# A nanobody interface on uroporphyrin-III C-methyltransferase

The nanobody covered a surface formed by the N-terminal tail, the adjoining strand and nearby loops and helices of uroporphyrin-III C-methyltransferase from Alphaproteobacteria. All structures were computed, and each gain or loss of binding was likewise a prediction rather than a measurement.

Target sequence: MARFPLIVARVYDPPESMVGAHLLVDRLWPRGISKARLRPDDWPKEVTPSTALRQWLHADPGRWPEFRERYEAELAANPAAVERCLDWCRKGPVTLLTAAHDRDHNHAVVLRDWLDARL

Starting nanobody: EVQLVESGGGLVKPGGSLRLSCAASGFTASDFVNFWFRQAPGKEREFVSAINQKGDILYADSVKGRFTISRDNAKNSLYLQMNSLRAEDTAVYYCVTLWRRPTRHKVYWGQGTLVTVSS

Folding the sequences together gives this model.
Amino acid sequence: MARFPLIVARVYDPPESMVGAHLLVDRLWPRGISKARLRPDDWPKEVTPSTALRQWLHADPGRWPEFRERYEAELAANPAAVERCLDWCRKGPVTLLTAAHDRDHNHAVVLRDWLDARL
Amino acid sequence: EVQLVESGGGLVKPGGSLRLSCAASGFTASDFVNFWFRQAPGKEREFVSAINQKGDILYADSVKGRFTISRDNAKNSLYLQMNSLRAEDTAVYYCVTLWRRPTRHKVYWGQGTLVTVSS
């Protein structure tokens, strides 16, 4: 369990709902928000799901249980990208930012749980 | 109604001490992660310290060894003892509570108390 809070928020949420360092964890820049407005502290693209995996889930959201397993396998195979995120978490609270519409079933929730288990 | 009310701010000389208080109402503070954050003029909000439900405590590197967070469950209150104050500690200090659920969260902020460290 993380010693500092590690939470997920949408990039469109009010800043008051966020804490600590802001990490953008989408591969693509979110629509409708400028870099000057969002100002993430880091954009670790390498930790995000592969393009193929992201598109695979997009085609059928019912694939969520299998997506979770496949993304966890990608995370296990990419320790350098995971460590980049863990370094932020060790310094203080972290908010993982995503544009994903489904707040319950998205990659940022999987990443949060993955990081939290290793802190 | 969830409320967080900070007090104890004021003007203090470098090297001095202040004790900030945060009275929580409408919820039990020990059920959630509680924080102190601060915001210096012209700067973004900065993590200062946290205490979680189990009583684990975290500090930002900039305040470690000088500041002490505590919680009094009987008074439903959070405290920040600030020693060896420096000009760079000048900020509005906020009491903050994070209500985290498996996939969602809510962040409550107090209105803040001003600390000025000046010769």

Numbering runs sequentially along each chain, without an antibody scheme, and residues belong to the binder unless marked as the target's. Of the three binding loops, CDR1 initially met target P5 and P93, CDR2 lay beside target F4, and CDR3 followed the strand around target I7. Each trial edited the best sequence so far, called the working design.

## CDR3 and the target strand

In trial 1, the binder with I57→V/L98→W/R104→Q was a far weaker predicted hit than the starting design. L98 had rested against target P5 and I7, R104 had formed a salt bridge with target D104, and I57 had grazed target R3. The variant could not be placed reliably. Crowding by tryptophan or loss of the charge pair may have contributed.

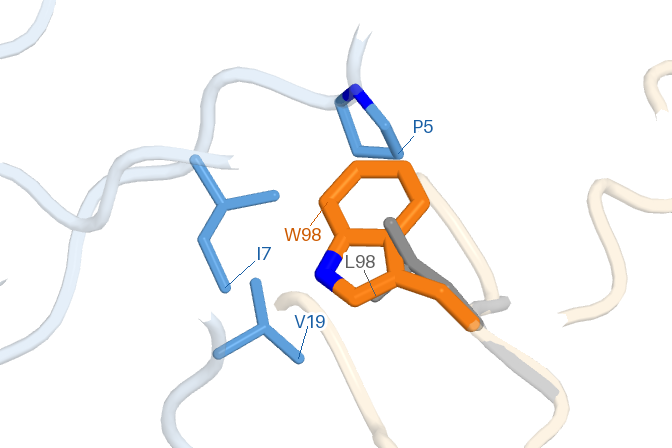
L98→W overlaid on the earlier pose, with the old side chain gray, the new one orange, and target P5, I7 and V19 blue. In every panel, a dashed line is a polar contact in that particular model; the description keeps to bonds found in a majority of the models.

For R100→M/T103→Y/V107→S, in trial 2, predicted binding was lower. R100 had hydrogen-bonded to the backbone of target L6 and T103 to target D104, while V107 had lain against target S17 and V19. No dependable complex emerged, but methionine's side chain cannot donate a hydrogen bond, and serine offers less nonpolar surface than valine.

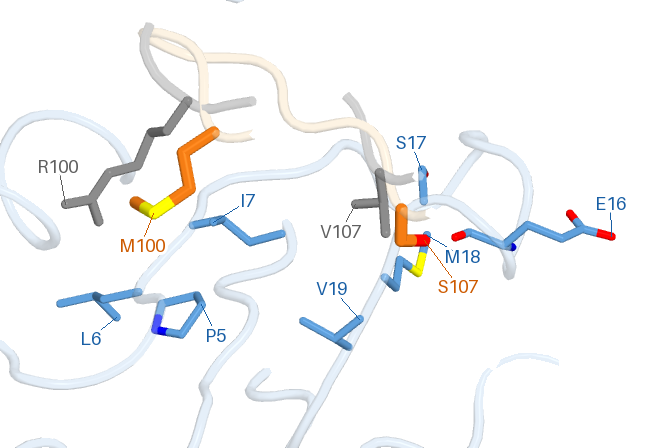
V107→S and R100→M with target L6, I7, S17 and V19.

In trial 3, R100→Q/T103→V was an affinity-enhancing change in the modelled complex. Q100 kept the bond to the target L6 backbone and added contact with target I7. V103 stayed against target D104 without threonine's hydrogen bond, and H105 lost its bond to the target V8 backbone. Better packing may have outweighed these losses. Both edits entered the working design.

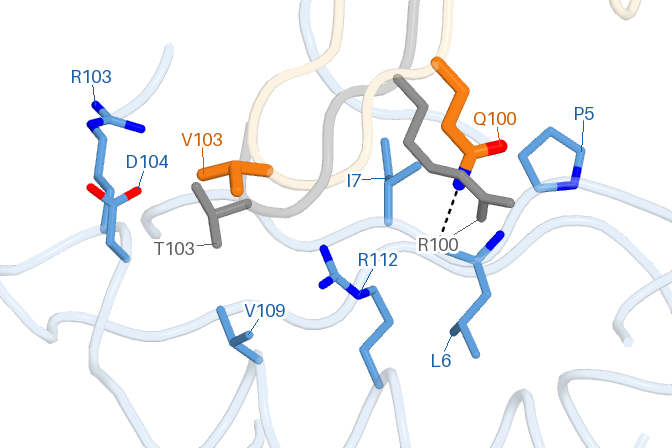
R100→Q and T103→V with target L6, I7, R103 and D104.

With A50→V/L98→Y/V103→R in place, in trial 4, the binder was predicted to bind much more loosely. A50 had contacted target F4, L98 target P5, and V103 target D104. The new geometry was uncertain. All three side chains grew, and the added arginine may also have been repelled by target R103.

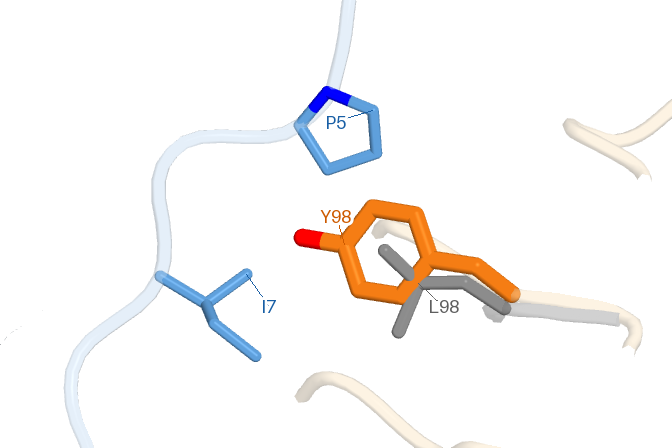
L98→Y overlaid on the earlier pose, with target P5 and I7.

Computed affinity after I51→Y/R104→Q/H105→W, in trial 5, stood far below that of the working design, and no clear binding mode remained. I51 had only brushed target F4. Removing the charge of R104 near target R103 could have eased repulsion, but H105 had both contacted target I7 and hydrogen-bonded to the target S17 backbone, an arrangement the larger tryptophan may not have reproduced.

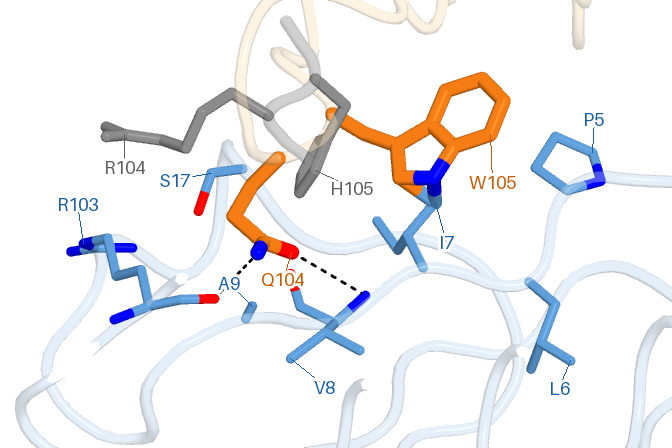
H105→W and R104→Q with target I7, S17 and R103.

In trial 6, the binder with Q100→K was a stronger predicted hit than the working design. Lysine gave up the bond to target L6 and merely skimmed target I7. Hydrogen bonds from P102, H105 and W109 to target R112, S17 and E16, respectively, also disappeared. In exchange, F47 met target G92, R104 met target D13, and the V103 backbone bonded to target R103. This mixed exchange did not readily explain the gain. K100 was carried forward.

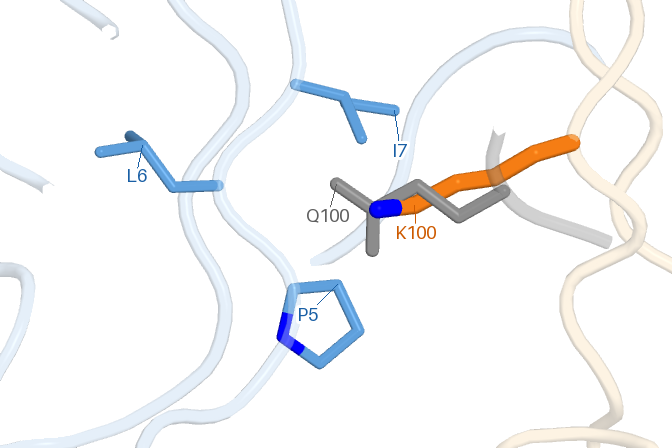
Q100→K with target P5, L6 and I7.

## CDR2, the N-terminal tail and the adjoining strand

For I57→P/L58→G/K100→Q, in trial 7, predicted binding was much higher. The binder shifted, and P57 formed a backbone-to-backbone hydrogen bond with target M1. G58 gave up most of leucine's contact with target M1 and F4, while A50 gained contact with the former and F47 with the latter. Q100 recovered its contacts with target L6 and I7, and P102 its bond to target R112, although N52 left target F4 and the recent gains at V103 and R104 lapsed. Glycine beside a rigid proline may have let the tail approach the CDR2 backbone, but no edit was isolated. All three joined the working design.

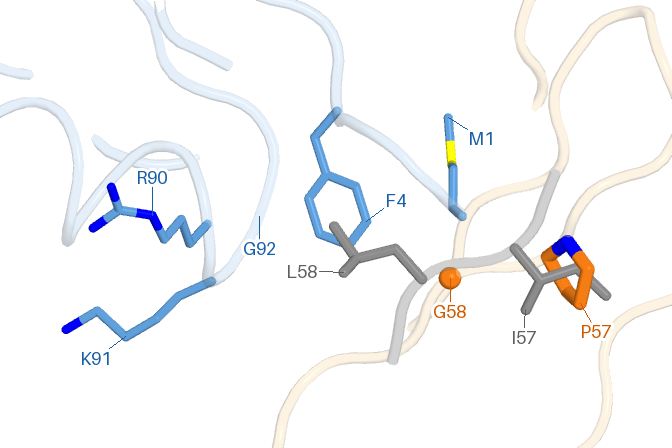
L58→G and I57→P with target M1, F4, K91 and G92.

In trial 8, N52→F/P102→E/H105→L was computed to be a strongly affinity-reducing change, leaving no trustworthy placement. N52 had scarcely reached target M1. Glutamate may have loosened the turn where the P102 backbone bonded to target R112, and it brought negative charge near target D104. Leucine could not supply the H105 side-chain bond to target S17.

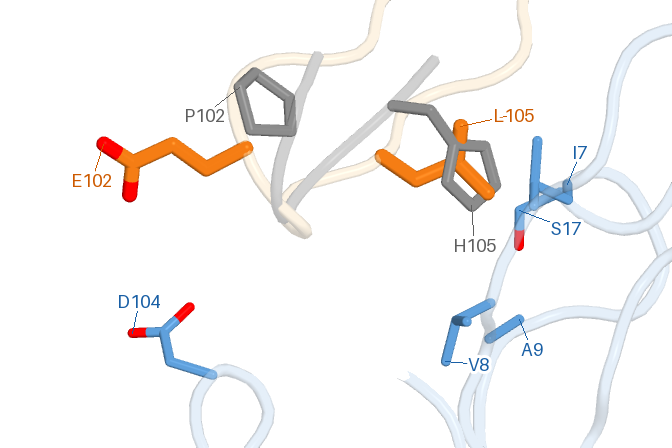
H105→L and P102→E with target I7, S17 and D104.

Once G58→Q was introduced, in trial 9, the binder was expected to bind far more loosely. Glutamine hydrogen-bonded to the target A2 backbone and contacted target A2 and F4, and H105 gained contact with target A9. However, P57 lost its bond to target M1, and A50 parted from target M1 and F4. This single edit suggested that the space left by glycine was worth more than the contacts made by filling it.

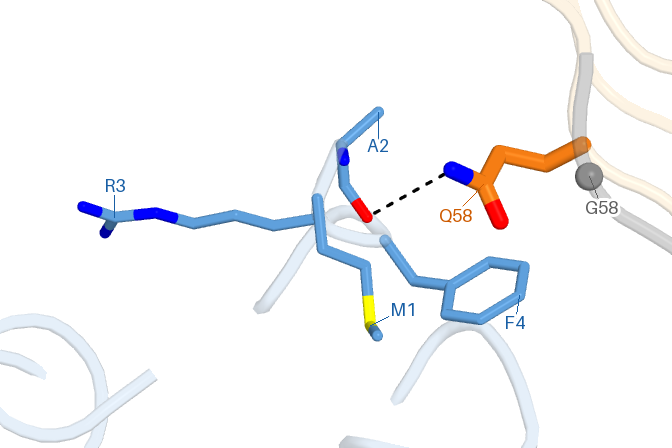
G58→Q with target M1, A2, R3 and F4.

Predicted affinity after H105→G, in trial 10, stood far below that of the working design, and the complex became ill defined. Glycine removed the ring that had leaned on target I7 and bonded to the target S17 backbone. Histidine therefore appeared important, whether through these contacts or because glycine made the loop too flexible.

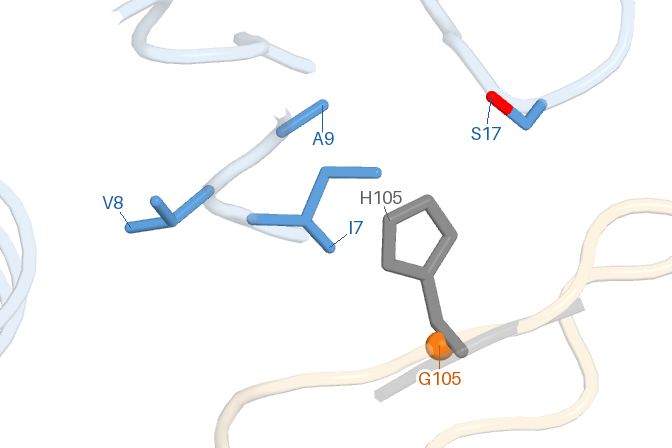
H105→G with target I7, V8, A9 and S17.

In trial 11, the binder with G58→L/Q100→K/R104→Y was a much weaker predicted hit than the working design and had no settled orientation. The edits refilled the space beside target M1 and F4 and removed the glutamine bonded to target L6, while R104 had hardly engaged target R103. Because lysine had been favored in trial 6, leucine seemed the likelier liability of the two, though tyrosine could also have contributed.

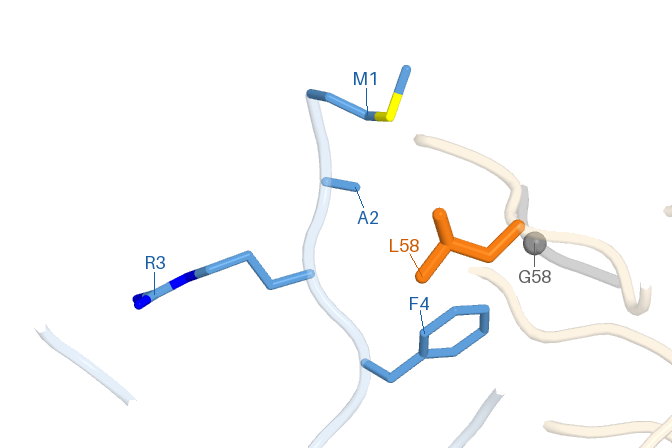
G58→L with target M1, A2, R3 and F4.

For A50→L/L98→H, in trial 12, computed binding was much lower, with no reliable structure. A50 had fitted against target M1 and F4, where leucine may have been too large. Histidine put a polar ring where L98 had met the nonpolar target residues P5 and I7.

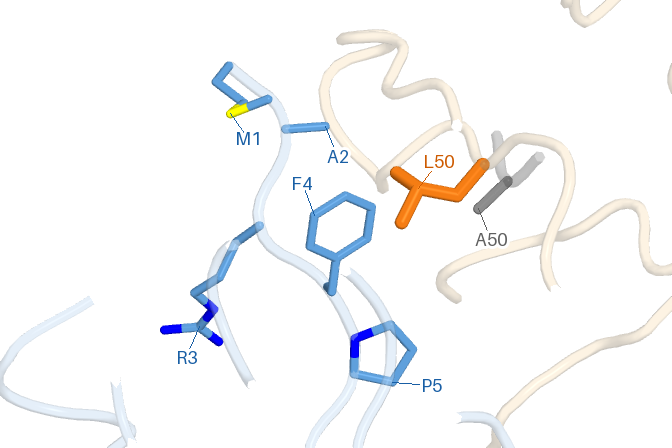
A50→L with target M1, F4 and P5.

## The surface from target M1 to V19

In trial 13, D56→I/H105→K/V107→F was a strongly affinity-reducing change in the prediction, and its contacts were unresolved. D56 had been marginal to target M1. Flexible lysine may have replaced the H105 ring poorly at target I7 and S17, and phenylalanine may have overfilled the V107 site against target S17 and V19.

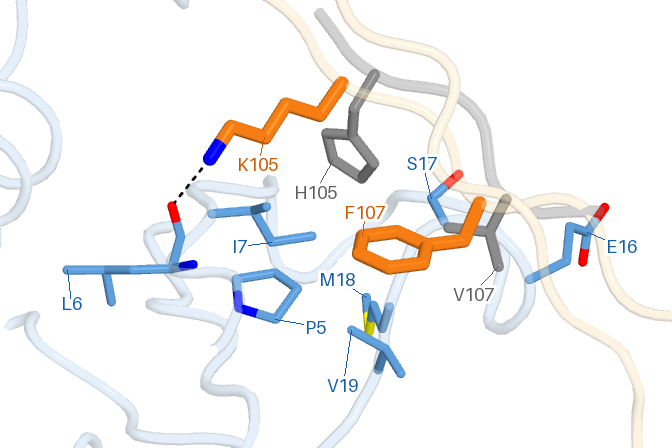
V107→F and H105→K with target I7, S17 and V19.

With N52→S/P57→L, in trial 14, the binder was predicted to bind more loosely. Serine, like asparagine, just reached target M1, and L57 retained the backbone bond to it, so that bond did not require proline. The distant bond from P102 to target R112 was lost, but the local contacts did not explain the decline.

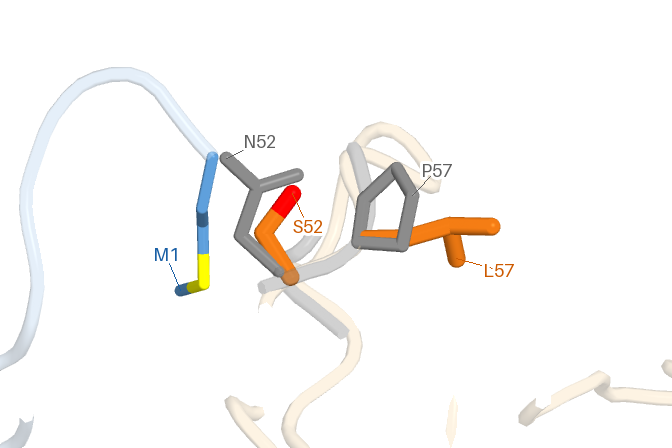
P57→L and N52→S with target M1.

Modelled affinity after F35→W, in trial 15, stood far below that of the working design. F35 had sat against target P5 and P93, whose proline rings make good partners for an aromatic face. The variant found no convincing fit. Since tryptophan is also aromatic, the site probably selected for size and shape.

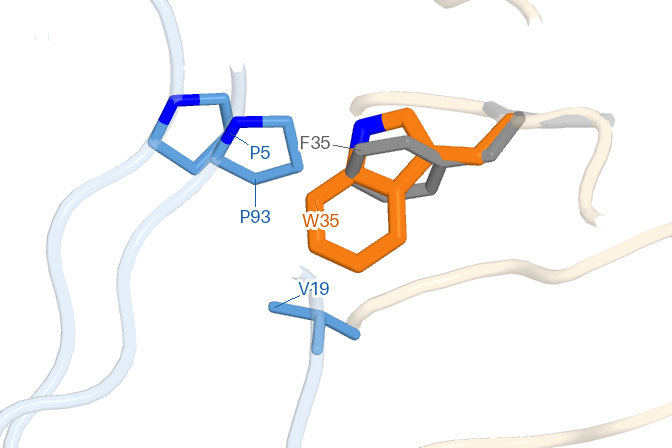
F35→W overlaid on the earlier pose, with target P5, V19 and P93.

In trial 16, the binder with G58→I/R104→Y/V107→L was a far weaker predicted hit than the working design. I58 engaged target A2, R3 and F4, Y104 remained peripheral, and L107 kept valine's contacts with target S17 and V19. The binder moved, however, separating V33 from target P5, F35 from target P93, and F37 from target G20. Added bulk may have levered this face away.

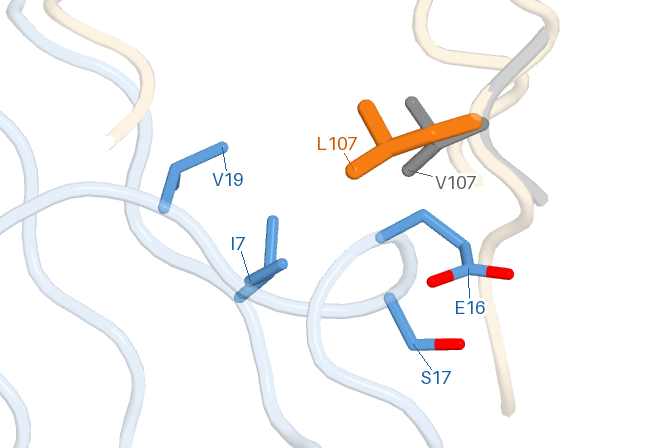
V107→L, with the old binder overlaid on the new pose, beside target I7, E16, S17 and V19.

For P57→M/V107→Y, in trial 17, expected binding was much lower, and the binder's position was indeterminate. Methionine removed proline's restraint on the backbone bonded to target M1. Tyrosine may have been too bulky for the site that compact valine had occupied against target S17 and V19.

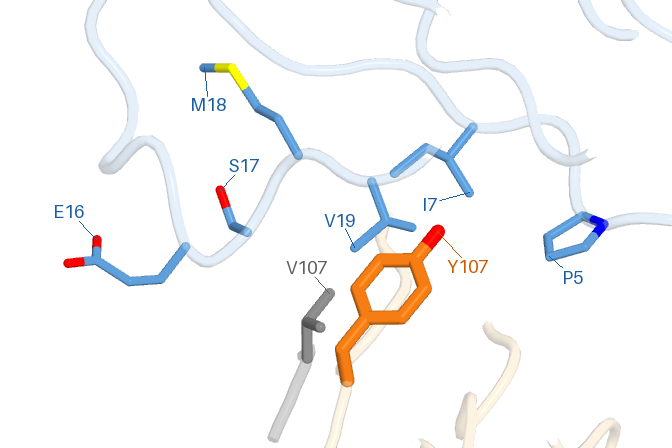
V107→Y with target E16, S17, M18 and V19.

In trial 18, G58→H/P102→G was a strongly affinity-reducing change in the modelled complex. G102 preserved the backbone bond to target R112, and V103 gained contact with target V109. H58 lay against target A2 and F4, but A50 lost target M1 and F4, and P57 lost its bond to target M1. The same losses had followed G58→Q, again suggesting that a side chain here displaced the tail.

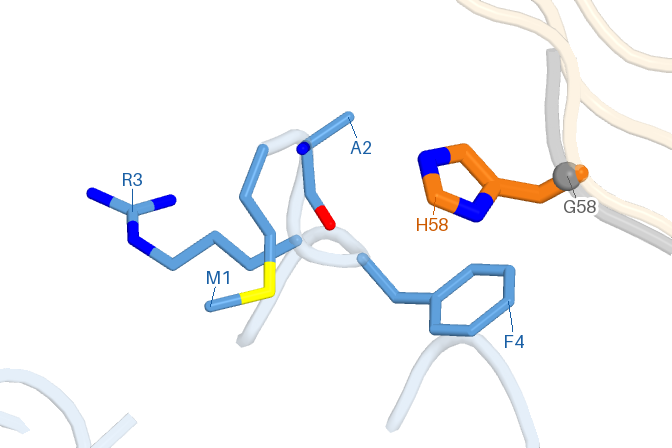
G58→H with target M1, A2, R3 and F4.

Once Y59→L/L98→W was introduced, in trial 19, the binder was predicted to bind far more loosely and could not be positioned with confidence. Y59 had only skirted target F4 and K91, whereas L98 had nestled against target P5 and I7. Crowding by tryptophan was plausible, although L98 was never edited alone.

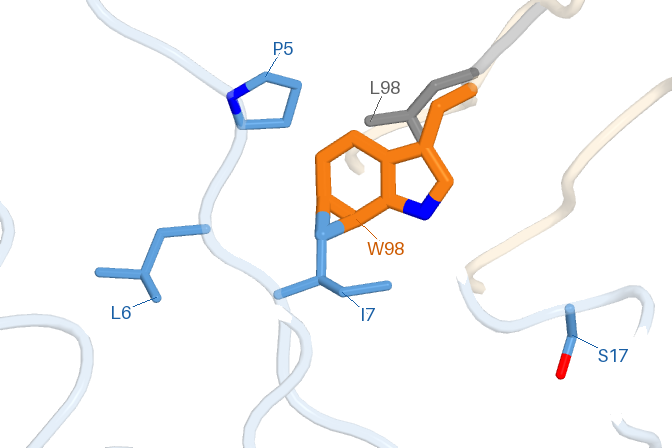
L98→W with target P5, L6, I7 and S17.

## The complete interface

The best design was that of trial 7, which carried I57→P/L58→G/R100→Q/T103→V relative to the start. Its predicted binding was far stronger than the starting design's, and its interface was modelled with confidence.

Final nanobody: EVQLVESGGGLVKPGGSLRLSCAASGFTASDFVNFWFRQAPGKEREFVSAINQKGDPGYADSVKGRFTISRDNAKNSLYLQMNSLRAEDTAVYYCVTLWQRPVRHKVYWGQGTLVTVSS

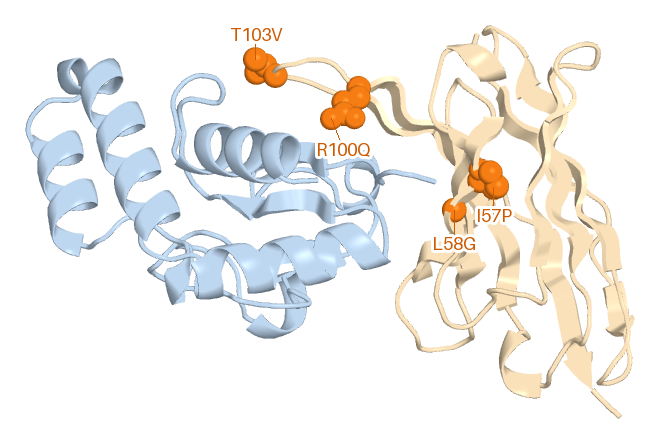
The final complex, with the target pale blue, the binder pale orange, and side chains that differ from the start as orange spheres.

The predictions favored a closely fitted, largely nonpolar face. V33, F35 and L98 gathered around target P5, F47 covered target F4, G92 and P93, and F37 and V107 met target V19. Hydrogen-bond donors Q100, H105 and W109 engaged the backbone of target L6, S17 and E16, respectively, although lysine had been preferred at position 100 before CDR2 changed. V103 lay against target R103 and D104, the P102 backbone bonded to target R112, and framework E44 formed a salt bridge with target R39. Beside the tail, the predictions favored small residues, A50 and G58, with P57 presenting its backbone to target M1.

They disfavored giving position 58 a side chain, enlarging F35 to tryptophan, and stripping H105 of its ring, each supported by a single edit. Larger residues at position 50, rings at 98 and replacements for V107 also accompanied losses, but only in combination with other edits. Overall, predicted binding was best with snug hydrophobic side chains, donors aimed at the target's backbone, and room left for its N-terminal tail.